Client: This site poses a mixed chemical problem. Greasy and aromatic side chains lie beside acidic and basic ones, so a binder has to bury hydrophobic surface while putting the right charge in the right place. The target is the pyrophosphatase PpaX from Brevibacillus, and the binder is an 82-residue helical minibinder.
Target sequence: MNTCSTLLFDLDGTLLDSREGVIDAVYYTIEEHCPGLFTRGEITDRFGEALEEFLRAVEAKINEQQVQKPELPDQFKVSHWDRTAYCKDYFTYMKRHNQQVQLFPFVREGMEALKKRGFQLAVVTNKQRELALQNLEIAAILHLMDTVVTLDDVVLGKPSPEPIQKAMAILGTVPEATLMIGDSRYDLLSARAAGVRSVLLEWYGADQRIQEEPHYRFQTFQMLVDELLLASVQGKGE
Starting design: SEEELAEFLEMAGFFSGGDGYFADMEYTDEEVEEVIELLGKVMPDEILQELLEFIEEAGLTNAEIMFQLSNAFRQSKKEKKQ

Co-folded model of the target and the binder:
Amino acid sequence: MNTCSTLLFDLDGTLLDSREGVIDAVYYTIEEHCPGLFTRGEITDRFGEALEEFLRAVEAKINEQQVQKPELPDQFKVSHWDRTAYCKDYFTYMKRHNQQVQLFPFVREGMEALKKRGFQLAVVTNKQRELALQNLEIAAILHLMDTVVTLDDVVLGKPSPEPIQKAMAILGTVPEATLMIGDSRYDLLSARAAGVRSVLLEWYGADQRIQEEPHYRFQTFQMLVDELLLASVQGKGE
Amino acid sequence: SEEELAEFLEMAGFFSGGDGYFADMEYTDEEVEEVIELLGKVMPDEILQELLEFIEEAGLTNAEIMFQLSNAFRQSKKEKKQ
């Protein structure tokens, strides 16, 4: 970390905590399709599941209710469940409620401290430009970014190295001075392909689906920032 | 139709974008091949071939492939409008 001067951040799951918004989107969408099938608490307990795993759980629960309560309305029958319609409605909900995100703890304060220390800061996200800029503006951290590289700026998103290479070119930096900070395998693979060291933020603990090894691992943004600021002082010989 | 393909790919790109929270859609090889065939009808062959070479070299899952196809299609339409 002593030679690092440039920090590239993923957005969702790294800087932005979208957990409650995702839980709301899932809960309200499934409630619309299958009223009373899940409580919000049951959706909360499933946070982190892949979509297919959740869809199979929906179908299993519908089947269970049909066996136990055969007089239930048609929307509680597996033959009337339409996962494509559910996914379309969930997608529509997420787009309409993009503003329903908030920063993880210490993110704004940590970014301000890093900026003051002279780090270059950028977002590198697979999110579309309009949605990413809306999030950054609402979170009041857009003004801290030296650049924002979004899906609209590249032909290939992560795990391609293209987004990271574009950010480095804009910032005039080199791979050896750059860290990619993220929460998913896409961030780790993109960094490896670009020759950039990686940081995995594990806000909700280890994700068993991530088999790739990051160069560094922290559970919180504050831990990462503390390490970066310490390395910066040592690198300057103070 | 091209409109129907665009709607499908926008949704597929959303669900395959890499965060994994209620989002990782599974696709069969046949579904991926069908999308590639349809894209061959509406995208320049050179751009699609370059994308396919990256996909093969990178060893992407079908969800990751669908995400890249979605974005490449989206970008090709922005260039066409210019």

Consultant: One caution first: the structures and the verdicts are all computed, resting on how a structure prediction model rates each interface, and no assay stands behind them. The starting design is the reference until a variant is predicted to beat it.

Client: Step 1 is F15L+E64K+F67M. In the reference, F15 on helix 1 packs against the target's L51, C87 and Y90. On helix 4, E64 forms a salt bridge with target R185 and rests on Y186, while F67 covers N126, L151 and G157. Is it true that these mutations would leave binding to the target unaffected?

Consultant: No, binding is predicted to drop sharply, so the reference stays. The model finds no dependable placement for the new side chains. One likely contributor is K64, which puts a positive charge where E64 faced the positive R185, but the three mutations can't be separated here.

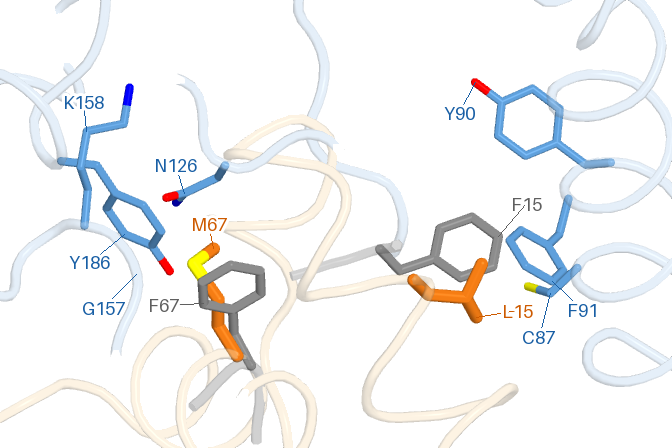
F15L and F67M, with the old side chains in gray, the new ones in orange and target residues including C87, Y90, F91 and N126 in blue; the variant is laid onto the earlier design's pose. Only one of the repeated predictions is pictured each time, with dashes for its possible hydrogen bonds; the text counts only contacts that most of the models share.

Client: Step 2 is F67A alone, at that same helix 4 phenylalanine over target N126, L151 and G157. True or false: relative to the reference, F67A would favor binding to the target?

Consultant: False; it is predicted to disfavor binding, and the reference is unchanged. Again the new residue has no reliable modelled position. Alanine is far smaller than phenylalanine, so it probably can't cover the same surface.

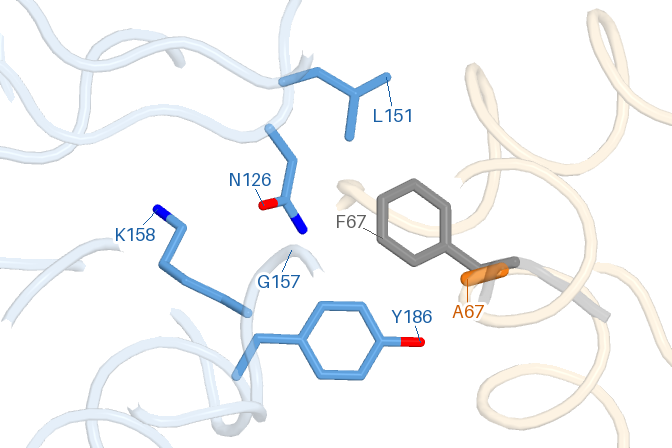
F67A, shown with target residues N126, L151 and G157.

Client: Step 3 is Q68L, next door on helix 4. The Q68 side chain packs on target L156 and hydrogen-bonds to the backbone of G157 and K158. What is the expected binding outcome?

Consultant: Probably unchanged binding, so the mutation isn't carried forward. L68 gives up those hydrogen bonds but packs on target L156, G157 and P159. The added hydrophobic contact may roughly repay the lost polar ones.

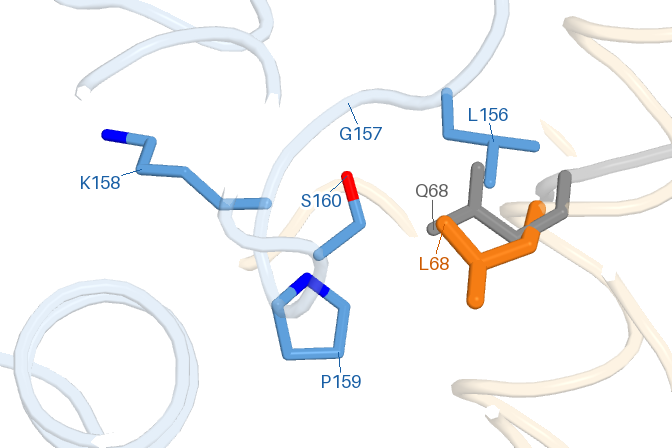
Q68L, shown with target residues L156, G157, K158 and P159.

Client: Step 4 is E64R, which tests position 64 by itself. E64 has its salt bridge with target R185 and its contact with Y186. Before I put E64R on the order sheet, tell me: does it hurt binding to the target?

Consultant: Yes, predicted binding suffers badly, and the reference stays. R64 has no trustworthy pose. The likely reason is charge: an arginine here would meet the target's own arginine, so attraction becomes repulsion.

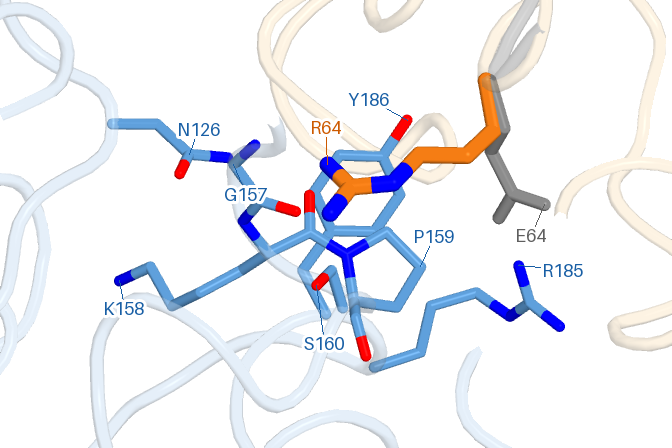
E64R, shown with target residues R185, Y186 and P159, the variant laid onto the earlier design's pose.

Client: Step 5 is L51Y on helix 3, where the binder's L51 packs on target L156. Does L51Y give this binder better affinity for the target than the reference has?

Consultant: No, about equal affinity is predicted, so the reference stands. Y51 still packs on L156, adds V155, and its side chain hydrogen-bonds to the V155 backbone. Elsewhere, though, G17 loses its backbone hydrogen bond to N126, F67 its packing on G157, and Q75 its hydrogen bond to the L151 backbone. Those losses may cancel the local gain.

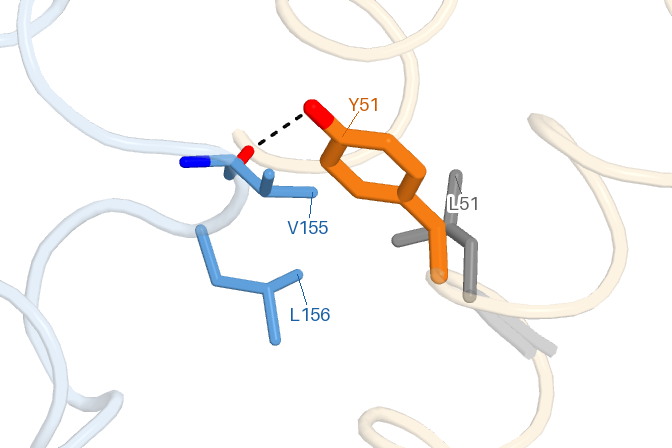
L51Y, shown with target residues V155 and L156.

Client: Step 6 is F22L, in the loop after helix 1. F22 packs on the target's V22, V26, R46, F47 and F54, and pairs backbone to backbone with E49. Does the F22L variant outperform the reference at binding?

Consultant: No, it is predicted to underperform, and the reference stays. L22 keeps the backbone pairing and touches V26, E49 and F54, but loses V22, R46 and F47. Leucine is smaller and lacks the aromatic ring, so it probably fills this pocket less well.

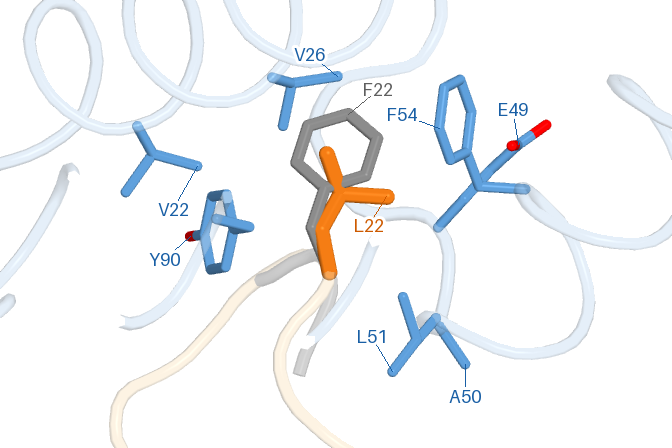
F22L, shown with target residues V22, V26, E49 and F54.

Client: Step 7 is S16M, near the end of helix 1. S16 contributes a hydrogen bond from its backbone to target Y186. Is it true that S16M would leave binding to the target unaffected?

Consultant: No, binding is predicted to drop, and the reference is kept. M16 has no dependable pose, so the contacts don't explain the result. Methionine's much greater bulk is one possible cause.

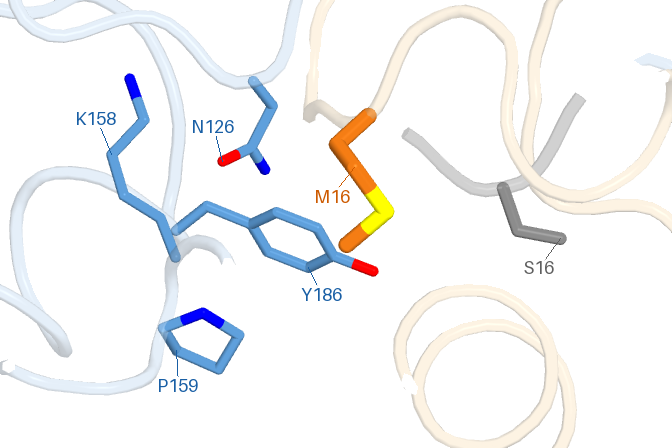
S16M, shown with target residues N126, K158, P159 and Y186, the variant laid onto the earlier design's pose.

Client: Step 8 is M25L, in the same loop as F22. M25 packs on the target's L51. True or false: relative to the reference, M25L would favor binding to the target?

Consultant: False; binding is predicted to be essentially unaffected, so M25 remains. L25 still packs on target L51. Nearby, F22 and D24 gain backbone hydrogen bonds, while F14 loses Y90. Swapping one hydrophobic side chain for another of similar size probably changes little here.

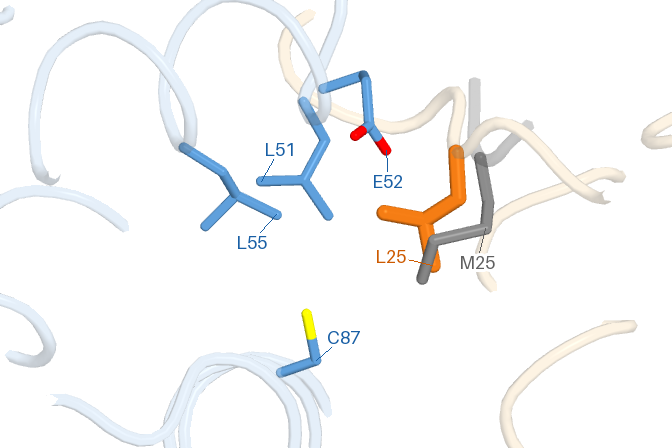
M25L, shown with target residues L51, E52, L55 and C87.

Client: Step 9 is F22M+E26D+R74E. F22 has the broad packing described in step 6. E26, also in the loop, sits against target E52, an unfavorable pairing of like charges. On helix 4, R74 packs on target Q128 and forms a salt bridge with D152. What is the expected binding outcome?

Consultant: Probably diminished binding, so none of the three is adopted. M22 keeps only V26, D26 remains beside E52 with the same charge clash, and E74 makes no steady contact. A negative residue at 74 can't pair with the negative D152, which may contribute, but this step doesn't divide the blame.

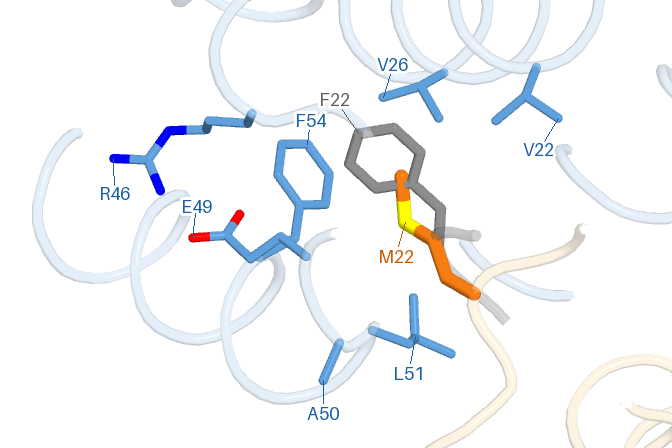
F22M, shown with target residues V22, V26, R46 and F54.

Client: Step 10 is R74N alone, at the arginine that reaches Q128 and D152 of the target. Before I put R74N on the order sheet, tell me: does it hurt binding to the target?

Consultant: Yes, binding is predicted to suffer, and the reference keeps R74. N74 makes no steady target contact. Asparagine is shorter and uncharged, so it probably can't replace the salt bridge to D152.

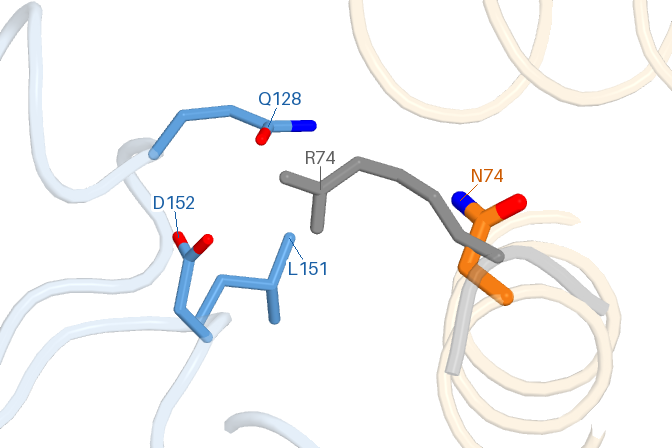
R74N, shown with target residues Q128, L151 and D152.

Client: Step 11 is Y21F+Q49D+S76Y. Y21, in the loop, packs on target F47 and G48. The binder's Q49 on helix 3 and S76 on helix 4 make no steady target contact. Does this combination give better affinity for the target than the reference has?

Consultant: Yes, better affinity is predicted, and all three mutations enter the new reference. F21 now packs on target V22, I23, V26, I43, R46 and F47, and pairs with G48 through its backbone. F22 shifts onto target L51 and Y90, and A23 gains a backbone pairing with E49. D49 and Y76 still touch nothing. Losing the polar hydroxyl may suit F21 to this greasy surface, though the three mutations were not separated.

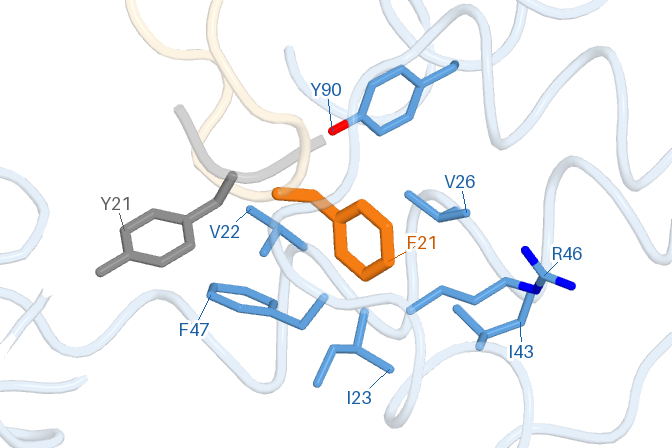
Y21F, shown with target residues V22, I23, V26, I43 and F47.

Client: Step 12 is Q75V on helix 4. In the new reference, the Q75 side chain hydrogen-bonds to the backbone of target D152 and V154 and packs on D152. Does the Q75V variant outperform the reference at binding?

Consultant: No, they are predicted to perform alike, so Q75 stays. V75 only grazes L151 and V154, and M25 loses its packing on target L51. Valine can't form those side-chain hydrogen bonds, and the contacts don't show why losing them costs so little.

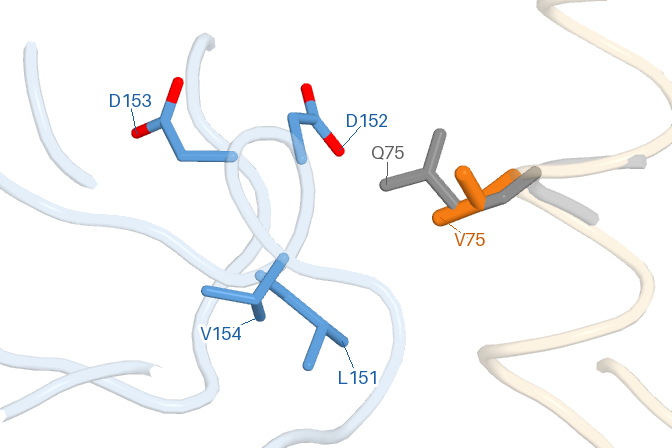
Q75V, shown with target residues L151, D152, D153 and V154.

Client: Step 13 is F14M+F21H+A23S. F14 on helix 1 packs on target Y90, F91 and M94. F21 has the wide packing from step 11, and A23 its backbone pairing with E49. Is it true that these mutations would leave binding to the target unaffected?

Consultant: No, binding is predicted to drop sharply, and the reference is unchanged. M14 keeps only F91, H21 only F47 and G48, and S23 lies loosely near L51 and F91. A new salt bridge from E7 to target K88 doesn't rescue it. Histidine is more polar than phenylalanine and may suit the greasy surface poorly, but the loss belongs to the set.

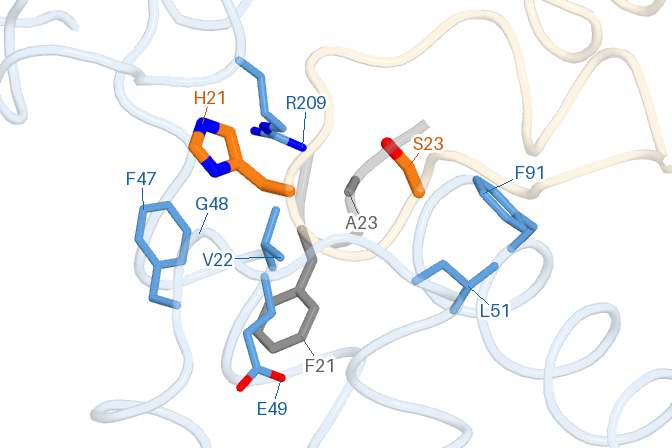
F21H and A23S, shown with target residues V22, F47, G48, E49 and L51.

Client: Step 14 is A23L alone, at the loop alanine that pairs with target E49 through its backbone. True or false: relative to the reference, A23L would favor binding to the target?

Consultant: False; it is predicted to disfavor binding strongly, and A23 stays. L23 does pack on the target's E49, L51 and F54, but F21 loses I23, V26 and I43. The larger side chain probably crowds the loop and costs F21 its place.

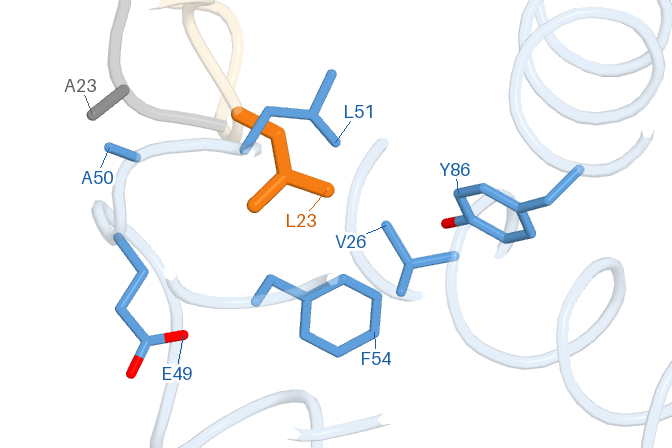
A23L, shown with target residues V26, E49, L51 and F54, the old binder laid onto the new pose.

Client: Step 15 is D24M+M25L+K78H. In the loop, D24 hydrogen-bonds to target Y186 and M25 packs on target L51. On helix 4, K78 forms a salt bridge with D152. What is the expected binding outcome?

Consultant: Probably much diminished binding, so the reference stands. M24 only brushes target L51, L25 still packs there, and H78 has no steady contact. F21 also loses V22, I23 and V26. M25L alone was predicted neutral in the earlier reference, so suspicion falls on losing the polar contact at 24, the charge pair at 78, or both.

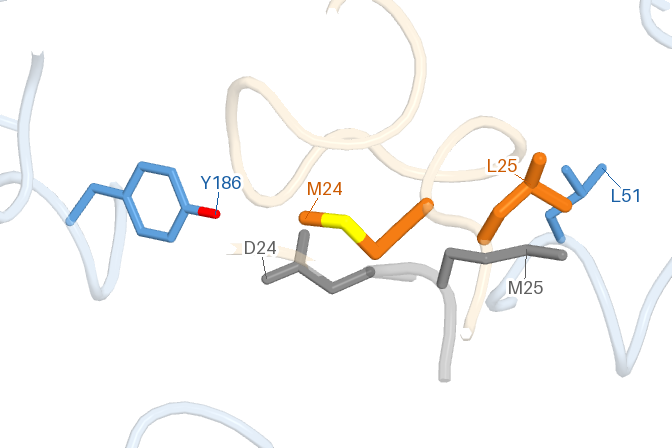
D24M and M25L, shown with target residues L51 and Y186.

Client: Step 16 is F22I. In this reference F22 packs on target V26, L51, F54 and Y90. Before I put F22I on the order sheet, tell me: does it hurt binding to the target?

Consultant: Yes, predicted binding suffers badly, and F22 stays. I22 holds only L51, and F21 loses its backbone pairing with G48. As with leucine, the smaller, non-aromatic side chain probably leaves the pocket underfilled.

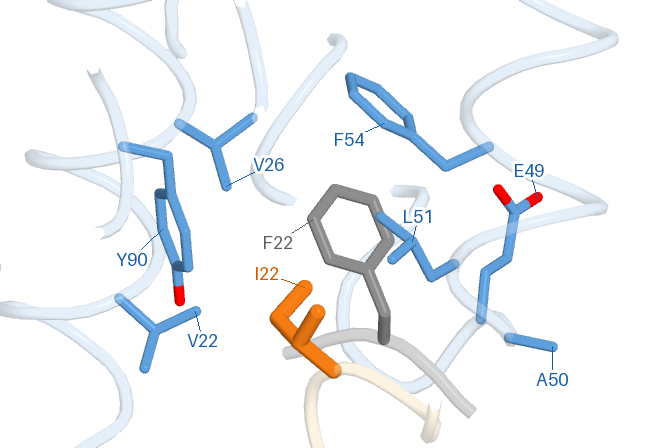
F22I, shown with target residues V26, L51, F54 and Y90.

Client: Step 17 is F54R on helix 3. The binder's F54 packs on target L156, S160 and P161. Does F54R give this binder better affinity for the target than the reference has?

Consultant: Yes, better affinity is predicted, and R54 joins the reference. It packs on V155 and forms a salt bridge with target E162. The binder's L51 loses L156, and N71 loses its hydrogen bond to the V154 backbone. The opposite charges at 54 and E162 probably outweigh what the phenylalanine gave.

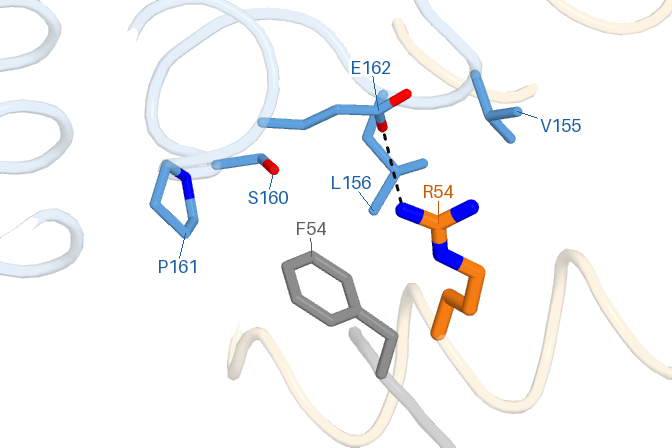
F54R, shown with target residues V155, L156, P161 and E162.

Client: Step 18 is E79K, near the end of helix 4, where E79 makes no steady target contact. Does the E79K variant outperform the reference at binding?

Consultant: Yes, it is predicted to outperform, and K79 is adopted. K79 touches nothing on the target either, so the contacts don't explain the gain.

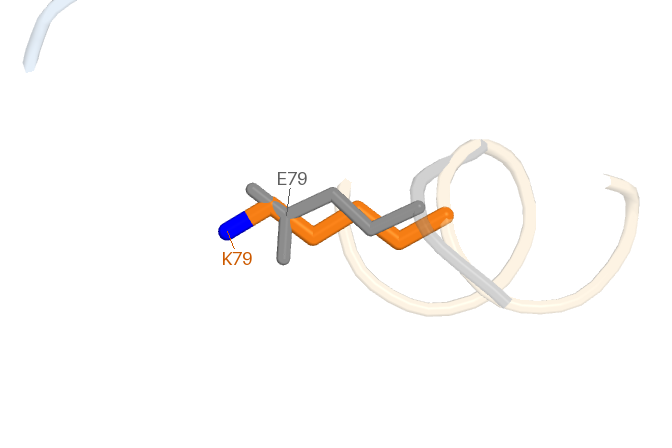
E79K, with no target residue close enough to be drawn.

Client: Which design is best overall, and what does this target want from a binder?

Consultant: The best is the step 18 design, carrying Y21F+Q49D+F54R+S76Y+E79K and predicted to bind far better than the start.
Final design: SEEELAEFLEMAGFFSGGDGFFADMEYTDEEVEEVIELLGKVMPDEILDELLERIEEAGLTNAEIMFQLSNAFRQYKKKKKQ

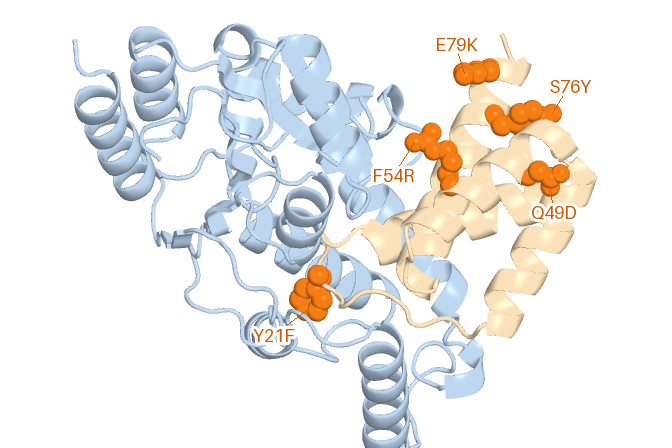
The whole final complex, with the target in pale blue, the binder in pale orange and the side chains that differ from the start as orange spheres.

Consultant: The predictions favor a large aromatic at the center of the loop. F22 is the clearest case: leucine and isoleucine each lower predicted binding on their own, and methionine does so within a set. Phenylalanine also looks right at 21, although it arrived with two other mutations. Beside them, 23 should stay small, since leucine there is strongly disfavored. F14 and F15 cover the target's Y90 region, but were only changed in combinations, so their individual weight is uncertain.

On helix 4, the predictions favor a phenylalanine at 67 and charges that oppose the target's: negative at 64 to meet R185, positive at 74 to meet D152. K78 also pairs with D152, but its own contribution was never isolated. On helix 3, a positive residue at 54 can reach E162.

Some contacts matter less than they appear to. Q68L, L51Y, M25L and Q75V were each predicted neutral, so those positions offer some freedom. What to avoid is shrinking F22 or F67, putting bulk at 16 or 23, reversing the charge at 64, or removing it at 74. The gain from K79 is worth keeping, but without a contact behind it, it teaches no rule.